The target was a DUF7674 domain-containing protein.

Target sequence: MRGAARLKLDENQMITQSQVMPLLLDACPGFQPVWQEHLAWWKGEEPGAFNDAAEFARYLVESYERGETHEFTAAFAAVEKTLIEGDEEARGLVTIGVIEALQTVASHSCGAHVFIQWPGPTSRVAWAQIEKLWQGKRSLMDVIRSERHHLERKIP

Starting minibinder sequence: MTKEEFRELLEILAEFYPDIGQVDEEIIERVVNNVTNQDFSVFYDLYYDYGLGVAAMEVIDKYRQ

In silico complex, binder last:
């Protein structure tokens, strides 16, 4: 919930959930056209903040697969800043919407381990906690995977 | 997926992601009481793509006031 770094900010000066995507876009100019395509796909619908953040995670994996990692230092610095200076909702958004989503997207291709070098210290703690979640809840995840089998043909 | 399986999943999220703060017992009860099979279909699509947290939070946010 709270950390020592946040004791120096009141809630009006913390990074809010709605400020996270602008921060990511500023860190990664290359994400801008991908972000515009994401918005166009939803045709003015509101997909939700977590779905929006997950699109950024997809962008990072796709960039890695093209050998284009020059934005990653800035990208993970923005995530780290949000974990330190963010309110509860902003921290949850980057933990789930960016970090967990990144692990998941990467698991389908290059593997999450390729990203170990860029996360800052706060991000590394969150990263490890998410890995423990998956290890500790395997049986429920197996049930979910079994039911997902019937939905695989929905992937565009 | 059954409503009871989804409840267990949401309880896991609340325990493991305490910093998100928006997944307490009141929200879990509201979601479980109202979640539909169509919500589960959306959940499975997002789970495949982005994992448990994104998929669950999108369903939770639908029922949040």
């Amino acid at each position: 919930m709270r950390g020592a770094a946040r004791l120096k900010l009141d809630e009006n000066q913390m990074i809010t959930q709605s400020q996270v995507m602008p921060l990511l876009l500023d860190a990664c100019p290359g994400f801008q056209p991908v972000w515009q395509e994401h918005l166009a796909w939803w045709k003015g619908e509101e997909p939700g903040a977590f779905n929006d953040a997950a699109e950024f995670a997809r962008y990072l994996v796709e960039s890695y697969e093209r050998g284009e990692t020059h934005e990653f230092t800035a990208a993970f610095a923005a995530v780290e800043k949000t974990l330190i200076e963010g309110d509860e909702e902003a921290r949850g958004l980057v933990t789930i919407g960016v970090i967990e989503a990144l692990q998941t997207v990467a698991s389908h291709s290059c593997g999450a381990h390729v990203f170990i070098q860029w996360p800052g210290p706060t991000s590394r703690v969150a990263w490890a906690q998410i890995e423990k979640l998956w290890q500790g809840k395997r049986s429920l995840m197996d049930v979910i995977r079994s039911e997902r089998h019937h939905l695989e043909r929905k992937i565009p | 997926m059954t409503k009871e399986e989804f409840r267990e999943l949401l309880e896991i999220l609340a325990e493991f992601y305490p910093d998100i703060g928006q997944v307490d017992e009141e929200i879990i009860e509201r979601v479980v009481n109202n979640v539909t099979n169509q919500d589960f279909s959306v959940f499975y699509d997002l789970y495949y793509d982005y994992g448990l947290g994104v998929a669950a939070m999108e369903v939770i946010d639908k029922y949040r006031q």

All structures and binding outcomes described here were predicted computationally, and none was measured.

## Candidate 1

The substitutions M1V, F16Y and Y50H were together predicted to be detrimental to binding, and the starting design remained the running best. In binder helix 3, Tyr50 had packed against target Ala54, Arg58, Ala101 and Val105. His50 kept only the Ala54 packing and a hydrogen bond to Arg58. Binder positions 1 and 16 retained their contacts, so the smaller ring was a plausible cause, though it was not tested alone.

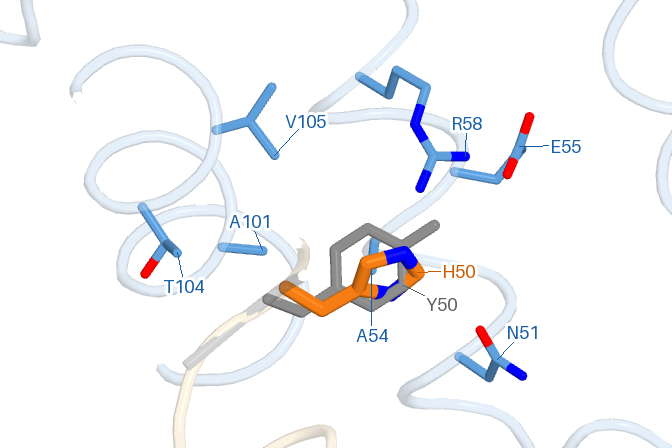
Y50H, with the old side chain in gray, the new one in orange, and target residues including Ala54, Arg58 and Val105 in blue. Each close-up shows one of several predicted models, with close polar atoms joined by dashes; the discussion ignores those that don't recur across predictions.

## Candidate 2

Predicted binding with G51Y worsened greatly. Gly51, in the loop between binder helices 3 and 4, had only grazed target Glu100 and Thr104. The variant could not be placed reliably, suggesting that the loop needed glycine's small size or backbone flexibility.

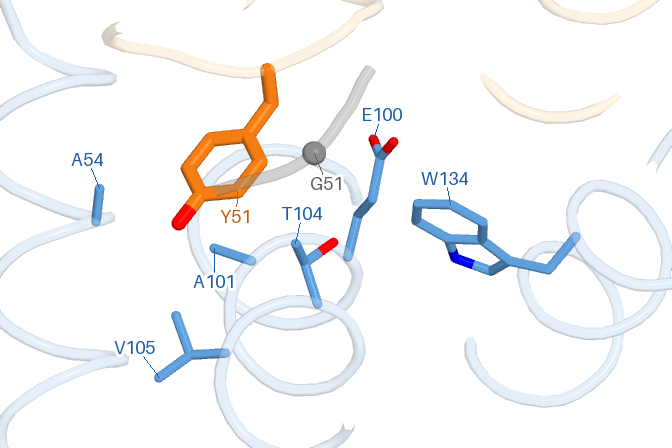
G51Y with target Glu100, Thr104 and Trp134.

## Candidate 3

The variant carrying E8L, D45T and G51K was computationally classed as strongly affinity-lowering. None of the replaced binder residues had made substantial contact with the target. No dependable bound arrangement emerged, and this candidate alone could not separate the substitutions' effects.

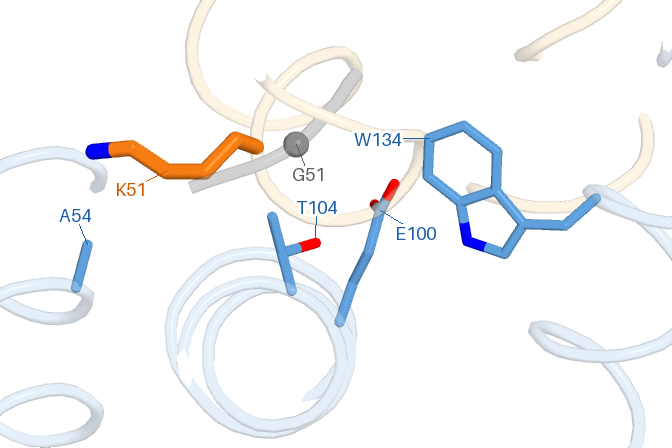
G51K overlaid on the earlier design's pose, with target Ala54, Glu100 and Thr104.

## Candidate 4

Given I12T, F16Y and Y48F, the variant was expected to roughly equal the running best, which was retained. In binder helix 1, Thr12 and Tyr16 still lay against target Lys137 and Leu133, respectively. In helix 3, Phe48 lost contact with target Arg148 and Ile155 but kept its packing and backbone hydrogen bond with His108, suggesting that the tyrosine hydroxyl was dispensable.

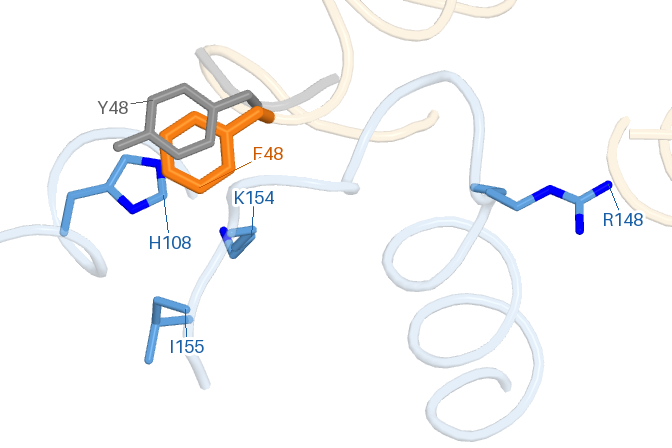
Y48F with target His108, Arg148 and Ile155.

## Candidate 5

G51K alone was predicted to be highly detrimental to binding. The complex again could not be modelled with confidence, so this substitution was sufficient to account for candidate 3. Although lysine could in principle pair with target Glu100, its bulk or backbone preferences probably outweighed any attraction.

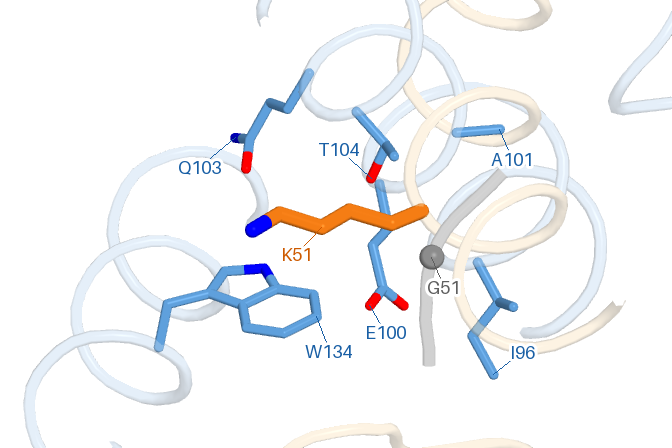
G51K overlaid on the earlier design's pose, with target Glu100, Gln103 and Thr104.

## Candidate 6

Modelled binding with F16I, D19K and Y50R worsened. Binder Arg50 hydrogen-bonded to target Asn51 but gave up the tyrosine's contacts with Arg58, Ala101, Thr104 and Val105. Binder Ile16 still touched target Leu133, while Lys19 reached target Phe50. A flexible, positive side chain may have been a poor replacement for a ring beside target Arg58, but its effect was not isolated.

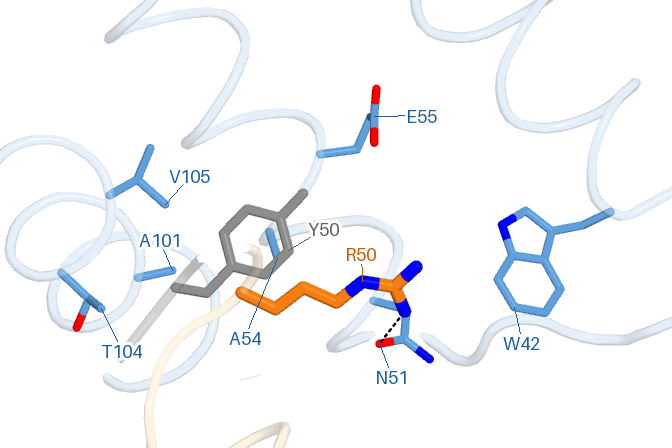
Y50R with target Asn51, Ala54 and Val105.

## Candidate 7

Variant G53I was predicted to be sharply affinity-lowering. In binder helix 4, Gly53 had hydrogen-bonded through its backbone to target Glu100. A branched side chain probably obstructed this close approach, although there was no trustworthy model of the complex to confirm it.

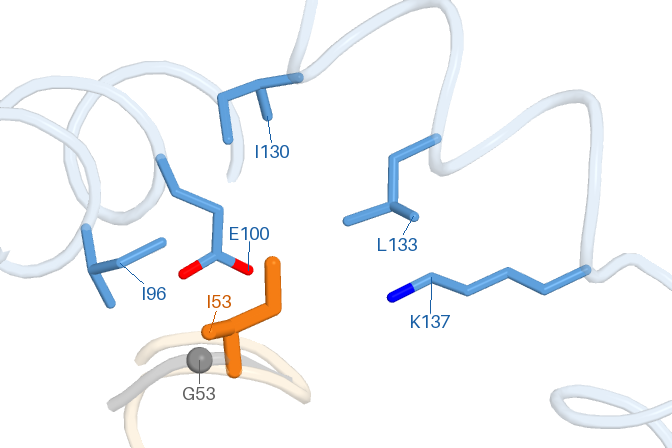
G53I with target Ile96, Glu100 and Leu133.

## Candidate 8

Given D19K, the variant was expected to fall short of the running best in binding. Binder loop residue Asp19 had scarcely contacted the target, whereas Lys19 packed against target Phe50 and formed a salt bridge with Glu89. However, binder Tyr17 and Ile20 lost their packing with target Ile130 and Ile96, respectively. The new charge pair may have drawn the loop away from more useful hydrophobic contacts.

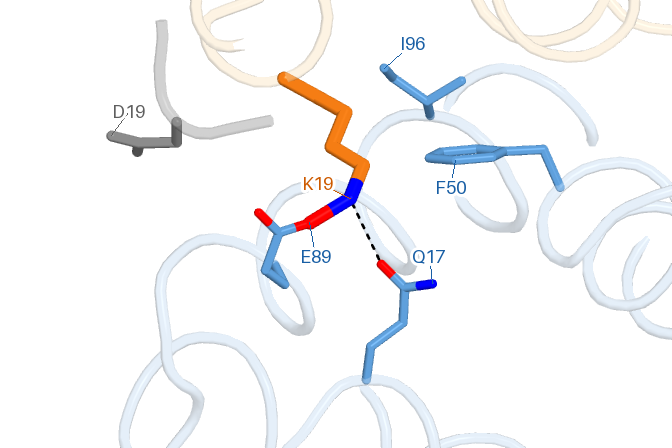
D19K with target Phe50, Glu89 and Ile96, with the old binder overlaid on the new pose.

## Candidate 9

P18S, G51N and V54G were jointly predicted to be detrimental to binding. Binder Ser18 stayed off the interface, while the asparagine at binder position 51 hydrogen-bonded to target Glu100 and the Ile96 backbone. Removing the binder's Val54 side chain largely eliminated its packing against target Phe50 and Ile96. That removal may have made room for asparagine at the cost of hydrophobic contact.

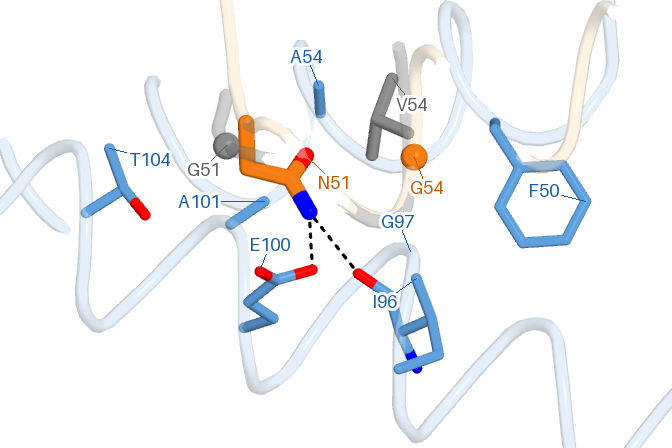
G51N and V54G with target Phe50, Ile96 and Glu100.

## Candidate 10

Predicted binding with V54I held about level, and the substitution was not kept. In binder helix 4, Ile54 preserved valine's contacts with target Phe50 and Ile96 and also reached Gly97. Either branched hydrophobic residue appeared adequate for this nonpolar patch.

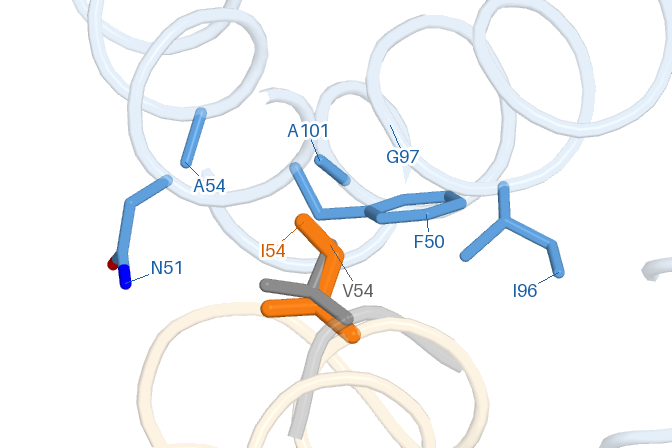
V54I with target Phe50, Ile96 and Gly97.

## Candidate 11

Variant Y48D was computationally classed as affinity-preserving, leaving the running best unchanged. Binder Asp48 exchanged aromatic packing for a salt bridge with target Arg145. As with phenylalanine, the backbone hydrogen bond to target His108 persisted, which may explain why such different side chains were tolerated.

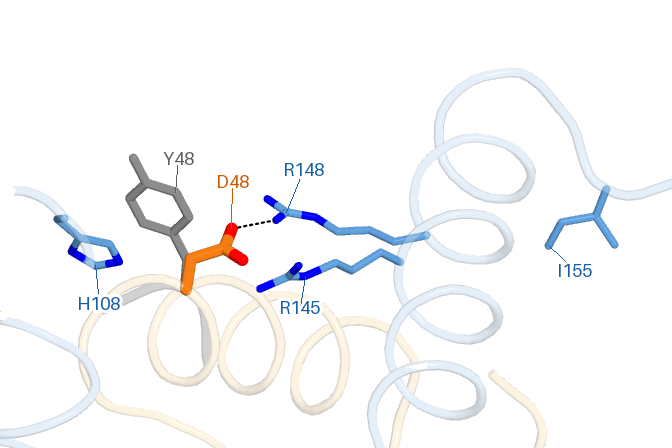
Y48D with target His108, Arg145 and Arg148.

## Candidate 12

Given G51H, the variant was expected to fall far short of the running best in binding. Like tyrosine and lysine at this binder position, histidine left the binding geometry uncertain. The shared result across differing chemistries pointed to limited space or backbone strain near target Glu100 and Thr104.

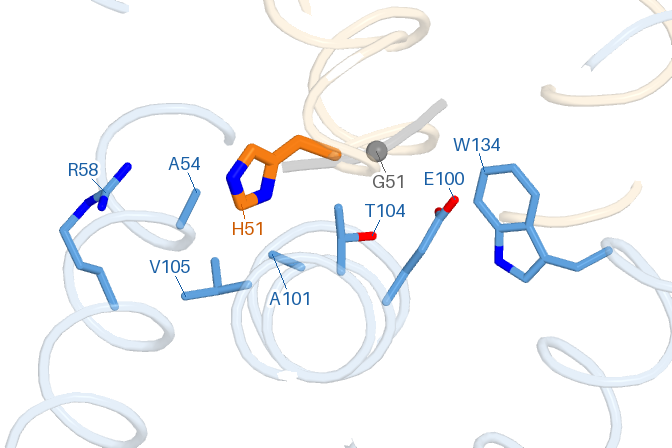
G51H overlaid on the earlier design's pose, with target Glu100, Ala101 and Thr104.

## Candidate 13

For binding to the target, Y17E was predicted to be severely detrimental. Binder loop residue Tyr17 had nestled among target Thr95, Ile96, Ile130 and Leu133 while hydrogen-bonding to Glu100. The variant yielded no reliable complex. Glutamate presumably removed the ring's packing and brought a negative charge into a largely hydrophobic site beside another carboxylate.

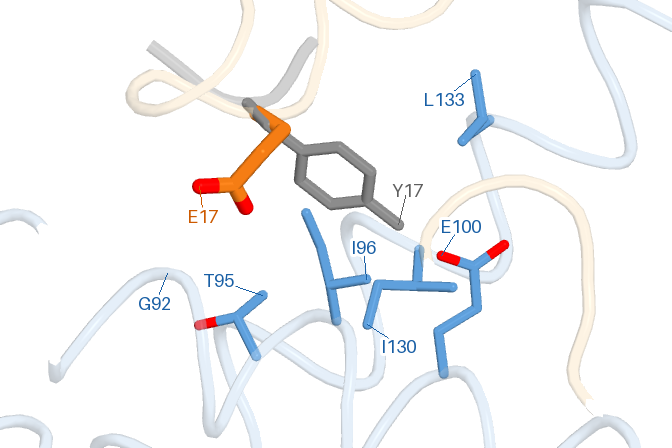
Y17E overlaid on the earlier design's pose, with target Ile96, Glu100 and Ile130.

## Candidate 14

Predicted binding with L13Y improved, and this candidate became the running best. In binder helix 1, Leu13 had made no persistent target contact, whereas Tyr13 packed against target Ile96. The longer aromatic side chain appeared to extend coverage of the hydrophobic surface already engaged by binder Tyr17 and Val54.

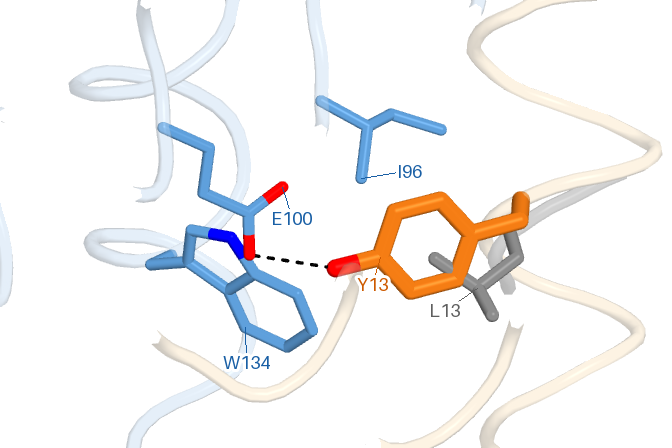
L13Y with target Ile96, Glu100 and Trp134.

## Candidate 15

Variant Y50F was predicted to be affinity-preserving and was not carried forward. Binder Phe50 lost the hydrogen bond to target Arg58 but still rested against Ala54, Arg58 and Val105. The ring therefore seemed more important than its hydroxyl, consistent with the reduced packing of histidine and arginine in earlier candidates.

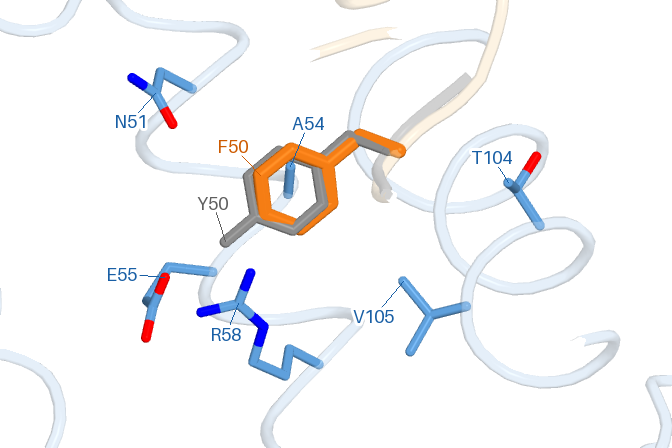
Y50F with target Ala54, Arg58 and Val105.

## Candidate 16

Given I12V, the variant was expected to bind less well than the running best and was set aside. Binder Val12 still touched target Lys137, although binder Ile20 lost contact with target Ile96. That loss had also occurred without penalty in candidate 15, so the contacts did not explain the result.

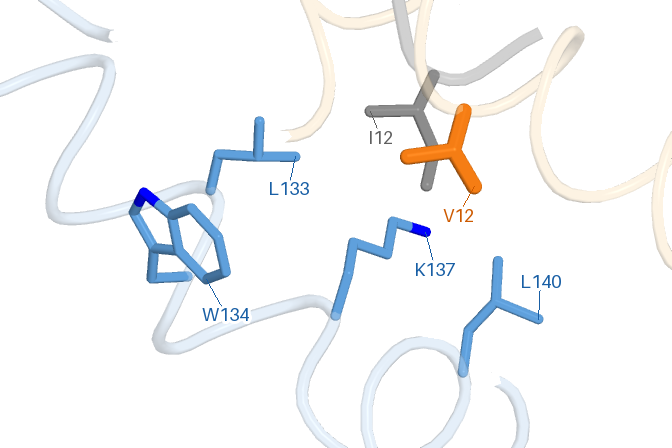
I12V with target Leu133, Lys137 and Leu140.

## Candidate 17

L9A was predicted to be beneficial for binding and joined L13Y in the running best. In binder helix 1, Ala9 retained leucine's contact with target Leu140. Binder Phe16 gained packing against target Lys132, and binder Tyr47 replaced Ile12 against target Lys137. The smaller side chain may have let the helices settle differently, though the contacts gave no clear cause.

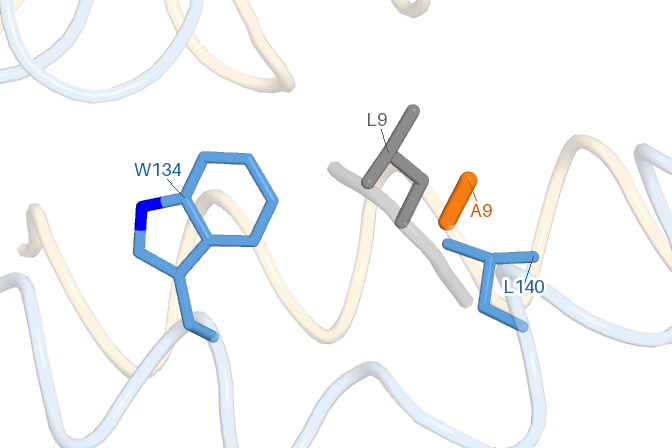
L9A with target Trp134 and Leu140.

## Candidate 18

Modelled binding with V42R, Y50F and D61N improved, and all three entered the running best. In binder helix 3, Val42 had lacked a stable target contact, whereas the longer, polar Arg42 hydrogen-bonded to target Asn51 and the Pro47 backbone. Binder Phe50 preserved the ring packing, and Asn61 only brushed the target's own Phe50. Salt bridges also appeared between binder Glu15 and target Lys137, and between binder Asp49 and target Arg58. Since Y50F had earlier been neutral, Arg42 was a plausible contributor, but no variant isolated it.

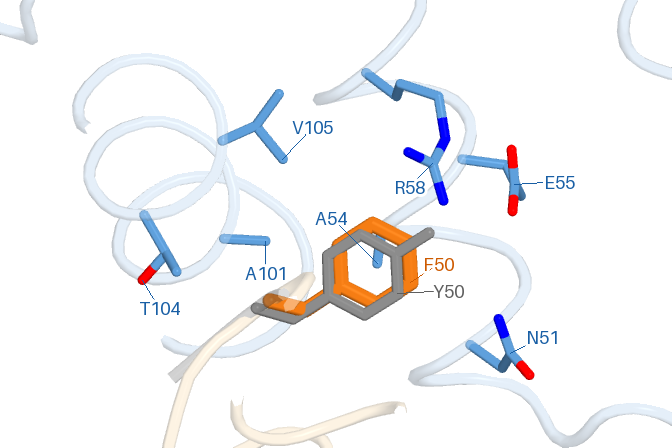
Y50F with target Ala54, Arg58, Ala101 and Val105.

## Overall best design

Candidate 18 was the overall best, carrying L9A, L13Y, V42R, Y50F and D61N. It was predicted to bind far better than the starting design, and its interface was modelled with confidence.

Final sequence: MTKEEFREALEIYAEFYPDIGQVDEEIIERVVNNVTNQDFSRFYDLYYDFGLGVAAMEVINKYRQ

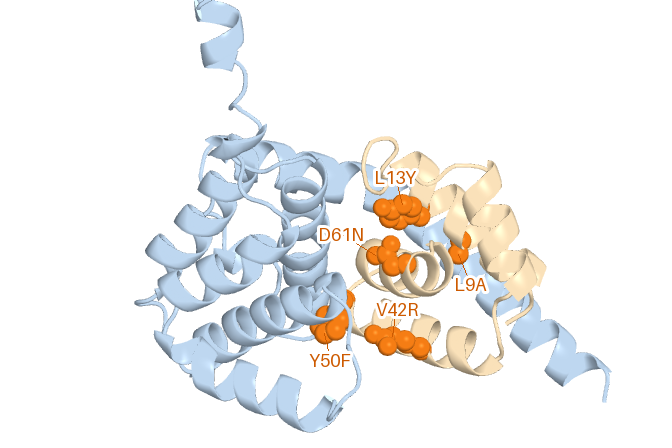
The whole final complex, with the target in pale blue, the binder in pale orange, and side chains that differ from the start as orange spheres.

## What the predictions favored

The predictions favored aromatic and aliphatic coverage of target Ile96 and its neighbors. Binder Tyr17 combined this packing with a hydrogen bond to target Glu100, supported by Tyr13, Ile20 and valine or isoleucine at position 54. At binder position 50, tyrosine or phenylalanine suited the surface formed by target Ala54, Arg58 and Val105. Glycines at binder positions 51 and 53 appeared to permit a close backbone approach to target Glu100.

Around this core, alanine was preferred to leucine at binder position 9, while position 48 tolerated aromatic or acidic side chains. The best design also included polar contacts from binder Arg42, Glu15 and Asp49, whose individual value remained untested.

On the binder, the predictions disfavored bulky residues at positions 51 and 53, glutamate at 17, lysine at 19 and valine at 12. Histidine or arginine at 50 and glycine at 54 also appeared unfavorable, although those were tested only alongside other substitutions.